User: Which surface of this DUF2299 domain-containing protein does the nanobody cover?

Target: MSVMVSDSEVFNWFKELGMRVEQVKSGDLYFHFTVAPPMGGLPVSVIRPRPDSTYYIVAVLLELDQERLRNNKRLVEQIKRELLRMNVEFFFTPNDKEPKSIQVARLMFTDGLTKNEALNNVTLVKNSALLVLQLINES

Starting nanobody: QLQLVESGGGLVQAGGSLRLSCTASGSHLLMGWFRQGPGKEREFVAYIFVSGGRTYYADSVKGRFTISRDNAKNTLYLQMNSLKSEDTAVYYCAAFRMLASGPYEVWGKGTRVTVSS

Modelled complex:
């Protein structure tokens, strides 16, 4: 029987790594905290939706600059191509034809979860979101 | 307002099959099925990520159930084969999304599946 990590353990791993962590109240969700780099930067959400969830959702929501999207019709396709290389899940809201925002995420399963794996998931989602911001700002 | 509407439940003999559907309004990152049997707590059945199509299953249904999604119709499916009496439950569709107001989960009202011996 593998020992499941507690939410407090995962939270404290990021504190031990020197990250800025903050627990957030999010309606019906069981456990939600944000993680940001020590010097500040883009916060990444780590969410366990329910007490019996076998995973955390590691995610960022970015609002998209509508003027830049209108000025570069290829920007959405460029974002898709680059994110596919990053091995993350993403979803444009409300759709990819007239997107207002993008969700970038991964599932991080609790079984056998290590400090290094948690850091890698948060870092990957953060870097993927930063890539989207870079692509938008260069357009 | 996000709404999830399940359908496809019913009475089926053990060894039989059913397909559940869940029609969603709005955009979602992750969708899934949960179930609650008589006198039991609600439990995870299957998840699917909307964009990449990656799927996850509870051990009790692995190999018998298949989750899938039609992104154009914003419709989630659960194909249930080789049904057993222990699969009797109310099946719920659920969806997760990140909004500007925060992360958020929505649930359907459920559809009943009864597996007779």
């Amino acid at each position: 029987m593998s020992v499941m990590v507690s939410d407090s353990e995962v939270f404290n791993w990021f504190k031990e790594l020197g990250m800025r962590v903050e627990q957030v109240k999010s309606g019906d969700l069981y456990f939600h905290f944000t993680v940001a780099p020590p010097m500040g930067g883009l916060p990444v959400s780590v969410i366990r939706p329910r007490p019996d969830s076998t995973y955390y959702i590691v995610a960022v929501l970015l609002e998209l600059d509508q003027e830049r999207l209108r000025n570069n019709k290829r920007l959405v396709e460029q974002i898709k191509r680059e994110l596919l290389r990053m091995n993350v899940e993403f979803f444009f809201t409300p759709n990819d034809k007239e997107p207002k925002s993008i969700q970038v995420a991964r599932l991080m399963f609790t079984d056998g979860l290590t400090k290094n794996e948690a850091l890698n998931n948060v870092t990957l989602v953060k870097n993927s979101a930063l890539l989207v911001l870079q692509l938008i700002n260069e357009s | 307002q996000l709404q999830l509407v399940e359908s496809g439940g019913g009475l089926v003999q053990a060894g039989g099959s059913l397909r559940l559907s869940c029609t969603a309004s709005g955009s979602h990152l992750l969708m899934g099925w949960f179930r609650q049997g008589p006198g039991k707590e609600r439990e995870f059945v299957a998840y699917i990520f909307v964009s990449g199509g990656r799927t996850y299953y509870a051990d009790s249904v692995k190999g018998r159930f298949t989750i899938s999604r039609d992104n154009a119709k914003n419709t989630l499916y659960l194909q249930m084969n080789s049904l057993k009496s222990e699969d009797t439950a109310v099946y719920y569709c659920a969806a997760f999304r990140m909004l500007a107001s925060g992360p958020y989960e929505v649930w359907g009202k459920g559809t009943r599946v009864t597996v007779s011996s």

Advisor: Mostly a face of beta strands, where the target's nonpolar Ile57, Phe91 and Leu107 lie among polar residues such as Glu89 and Gln103. All structures and binding effects here are computed, not measured. Numbering runs sequentially along each chain, without an antibody scheme. Mutations are always in the binder, and each design is compared with the best so far, the working design.

User: What does S51I do?

Advisor: Ser51 hydrogen-bonds to the backbone of target Phe90. With isoleucine, predicted affinity falls, and no reliable pose emerges. Losing the hydroxyl probably removes a useful polar anchor.

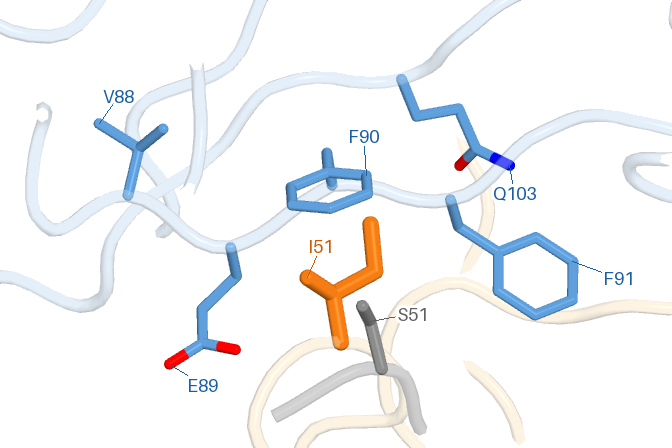
S51I near target Glu89, Phe90 and Phe91, with the old side chain gray, the new one orange and target residues blue. In every panel, a dashed line is a polar contact in that particular model; the text goes by what most predictions agree on, which may be fewer bonds.

User: And A100H?

Advisor: Ala100 only grazes target Leu61 and Glu63. The calculation disfavors histidine and cannot place the binder with confidence. The ring may be too bulky here.

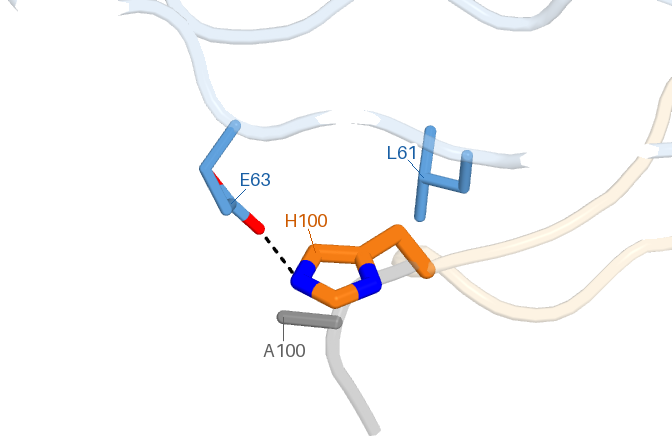
A100H beside target Leu61 and Glu63.

User: What about H28G with V50S?

Advisor: His28 brushes target Phe91, and Val50 rests against it. The pair is predicted to bind more tightly and becomes the working design. The pose shifts: Ser50 makes a backbone hydrogen bond with target Glu89, binder Leu30 meets target Glu89 and Ala105, and binder Glu105 replaces Tyr47 in bonding to target Tyr55. Smaller side chains may let the loops resettle, though neither mutation can be credited alone.

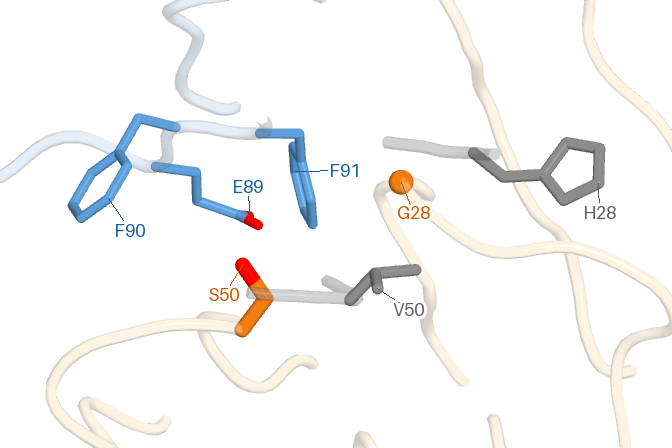
H28G and V50S with target Glu89, Phe90 and Phe91.

User: How does L29D fare?

Advisor: Binder Leu29 has only light contact with target Phe91. Predicted affinity falls sharply, leaving no dependable pose. Aspartate may be costly to strip of water beside an aromatic ring.

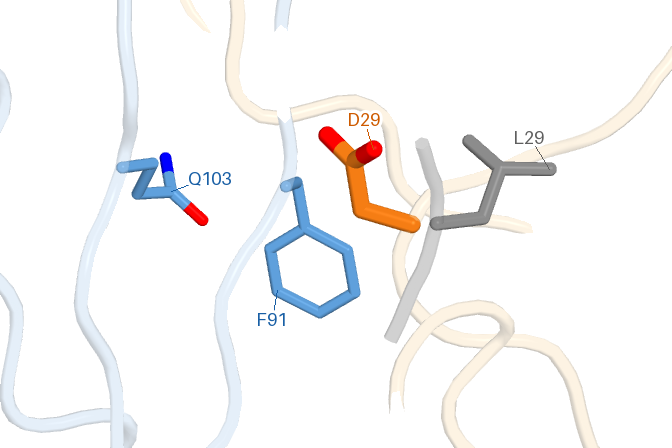
L29D near target Phe91 and Gln103.

User: And M98Q?

Advisor: Met98 lies against target Ala59, Leu61 and Gln103, with a backbone hydrogen bond to the last. By the model, this design is far less likely to bind, and its placement is uncertain. Glutamine has similar reach, but its amide probably suits this largely nonpolar patch poorly.

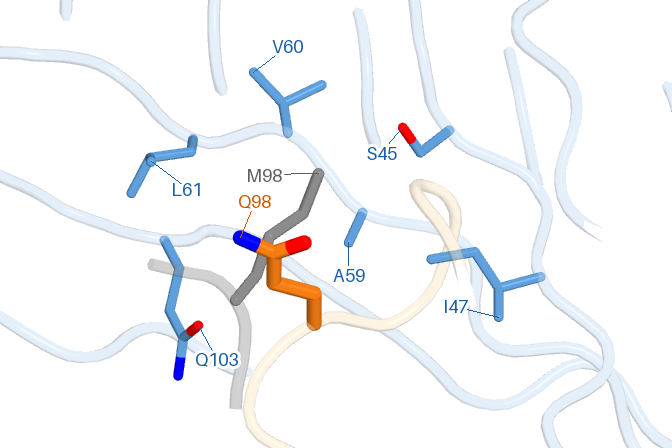
M98Q among target Ala59, Leu61 and Gln103.

User: What happens with S50V and R97Q?

Advisor: Ser50 has its backbone bond to target Glu89, while Arg97 skims target Gln103. The design underperforms in silico. Val50 keeps that bond and adds packing against Glu89, and Gln97 remains peripheral, so these contacts do not explain the loss.

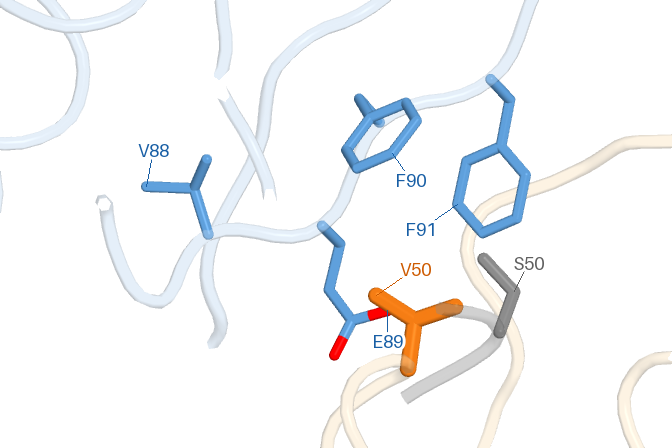
S50V beside target Glu89 and Phe91.

User: What about E105L?

Advisor: Glu105 sits against target Pro49 and hydrogen-bonds to target Tyr55. Predicted affinity rises, and the mutation is carried forward. Leucine gives up the bond but keeps the proline contact, while binder Ser27 gains packing on target Phe91, and binder Leu29 on target Glu89 and Phe90. Partly burying a charge may have cost more than the bond repaid.

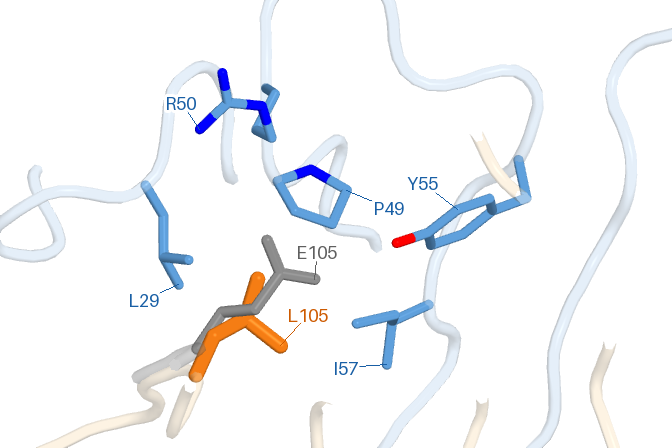
E105L with target Pro49, Arg50 and Tyr55.

User: And L30M?

Advisor: Leu30 contacts target Ile57, Glu89, Ala105, Arg106 and Leu107, and has a backbone hydrogen bond to Glu89. The design is predicted to bind more weakly. Methionine keeps those neighbors but loses the bond, perhaps because its unbranched chain seats the loop differently.

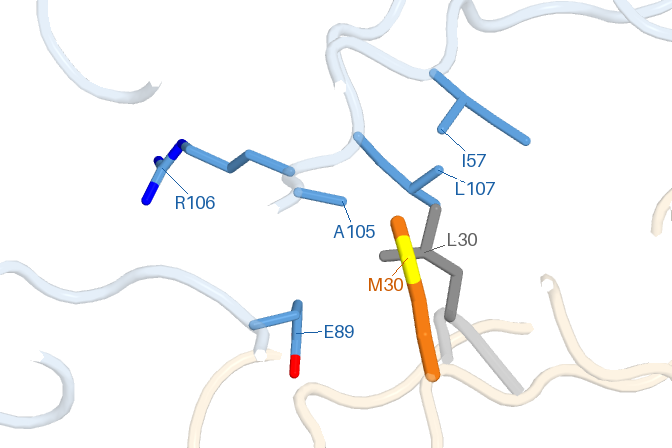
L30M among target Ile57, Glu89 and Leu107.

User: What does M98I do?

Advisor: In the working design, Met98 spans target Ala59, Val60, Leu61 and Gln103. Isoleucine is strongly disfavored by the calculation, which finds no convincing pose. Being nonpolar seems insufficient: a shorter chain that branches beside the backbone may not reach across this patch.

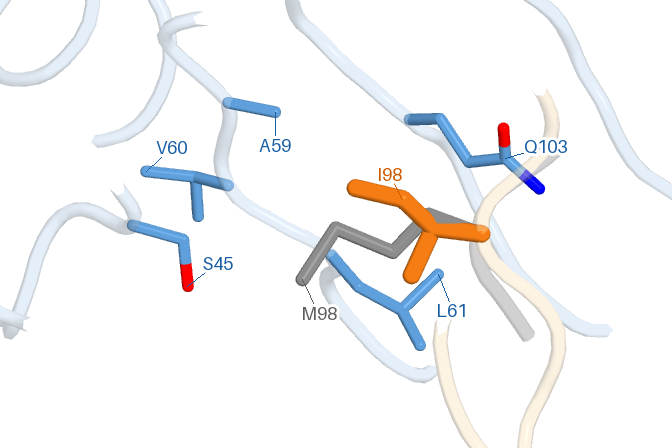
M98I near target Ala59, Val60, Leu61 and Gln103.

User: How about G52S?

Advisor: Gly52 has no lasting contact with the target. Serine outperforms it in silico and joins the working design. Ser52 hydrogen-bonds to target Glu89 through both backbone and side chain. The pose shifts, bringing binder Phe34 onto target Arg50, while binder Leu30 loses its bond to Glu89. The new bonds to this acidic residue plausibly outweigh that loss.

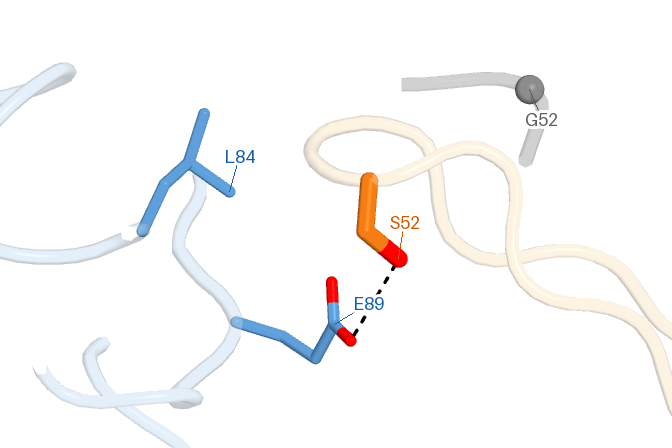
G52S with target Leu84 and Glu89.

User: And F96M?

Advisor: Phe96 leans on target Ile57. The design is predicted to bind much more weakly and has no trustworthy pose. A flexible chain probably cannot replace the ring's broad, rigid face.

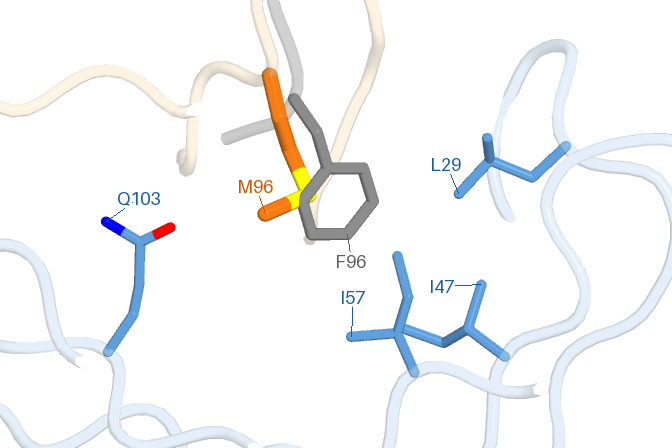
F96M near target Leu29, Ile47 and Ile57.

User: What about F96L?

Advisor: This replaces the same ring on target Ile57. Predicted affinity falls steeply. Leucine only grazes target Leu29, Ile57 and Gln103, suggesting that it fills the space poorly.

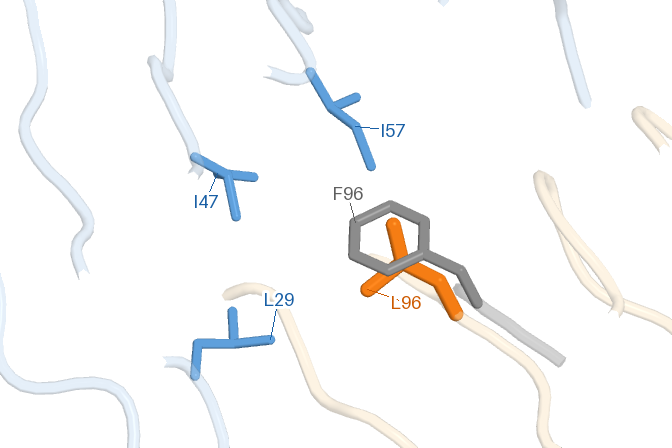
F96L beside target Leu29, Ile47 and Ile57.

User: How do L99W and P103Y fare together?

Advisor: Leu99 brushes target Leu61 and Thr93, while Pro103 nestles among target Ser26, Leu29, His32 and Ile47. The model makes this design far less likely to bind and settles on no clear pose. Two large rings may crowd the interface, but their effects cannot be separated.

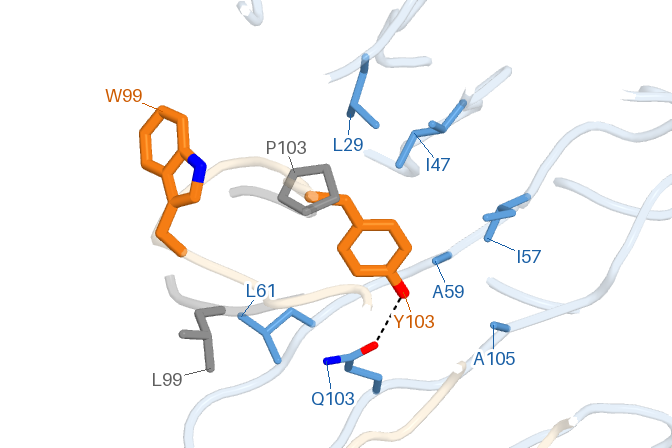
L99W and P103Y with target Leu29, Ile47 and Leu61.

User: And G28S with S50P?

Advisor: Gly28 lightly touches target Phe91, and Ser50 now packs against it. The pair underperforms badly in silico. Ser28 remains marginal, and Pro50 holds no steady contact. Proline may distort its loop, although losing glycine's flexibility could also matter.

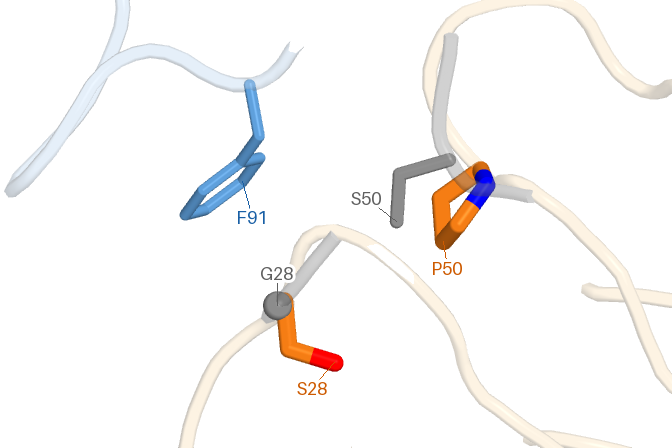
G28S and S50P around target Phe91.

User: What about L29E with F96W?

Advisor: Binder Leu29 now contacts target Glu89, Phe90, Phe91 and Ala105, and Phe96 rests on target Ile57. The calculation strongly disfavors the pair and yields no reliable placement. Glutamate may repel target Glu89, tryptophan may be too large, or both.

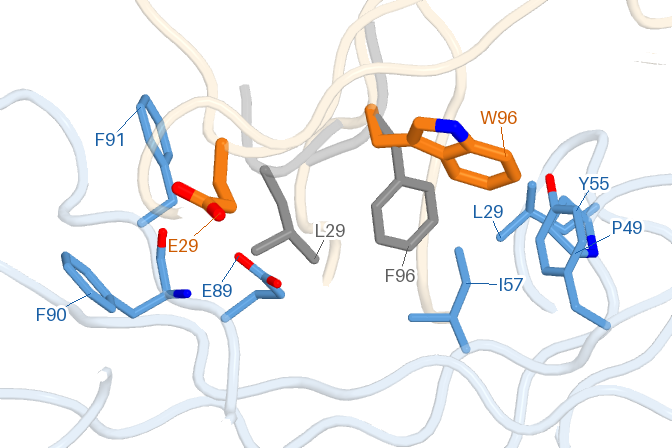
L29E and F96W with target Ile57, Glu89 and Phe91.

User: And M98L with L105D?

Advisor: Met98 covers target Ala59, Leu61 and Gln103, while Leu105 now touches target Leu29. The design is predicted to bind far more weakly. In a shifted pose, Leu98 meets target Gln103 and Ala105 but loses Ala59, Leu61 and the backbone bond. Asp105 merely skirts target Arg50 and Tyr55. Lost nonpolar packing at either position could be responsible.

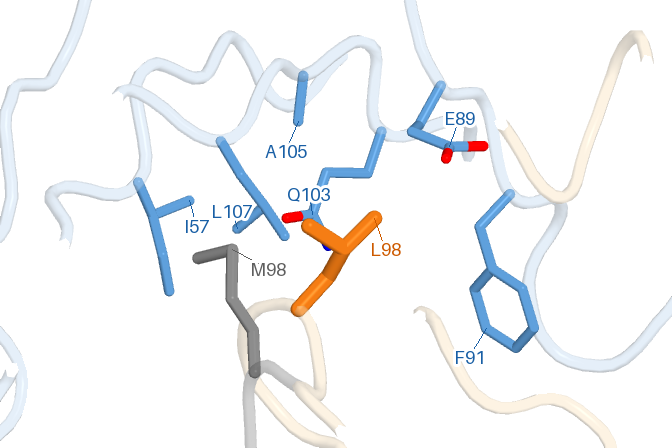
M98L near target Gln103 and Ala105.

User: Which design ranks highest overall?

Advisor: The one carrying H28G, V50S, G52S and E105L. It is predicted to bind much more tightly than the start, with a confidently modelled interface.

Its sequence: QLQLVESGGGLVQAGGSLRLSCTASGSGLLMGWFRQGPGKEREFVAYIFSSSGRTYYADSVKGRFTISRDNAKNTLYLQMNSLKSEDTAVYYCAAFRMLASGPYLVWGKGTRVTVSS

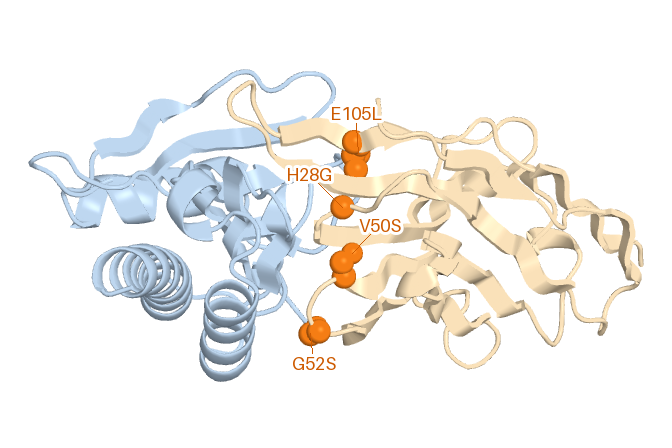
The whole complex, with the target pale blue, the binder pale orange and side chains that differ from the start as orange spheres.

User: What does this target want from a binder?

Advisor: The predictions favor nonpolar side chains of particular shapes on the strands: binder Phe96 against target Ile57, and the long, unbranched Met98 across target Ala59, Leu61 and Gln103. Even the nonpolar substitutes tried there are strongly disfavored. Leucine is preferred at binder positions 29, 30 and 105. Binder Pro103 also sits snugly in the models, though it is never changed alone.

Around target Glu89 and the Phe90 backbone, the predictions favor small hydrogen-bond donors, binder Ser51 and Ser52, alongside a salt bridge from binder Arg54. Small residues at binder positions 28 and 50 are favored as a pair.

The calculations argue against an acidic residue at binder position 29 or 105, glutamine at 98, isoleucine at 51 and histidine at 100. Proline at 50 and large rings at 99 and 103 also look risky, though that evidence comes only from paired mutations.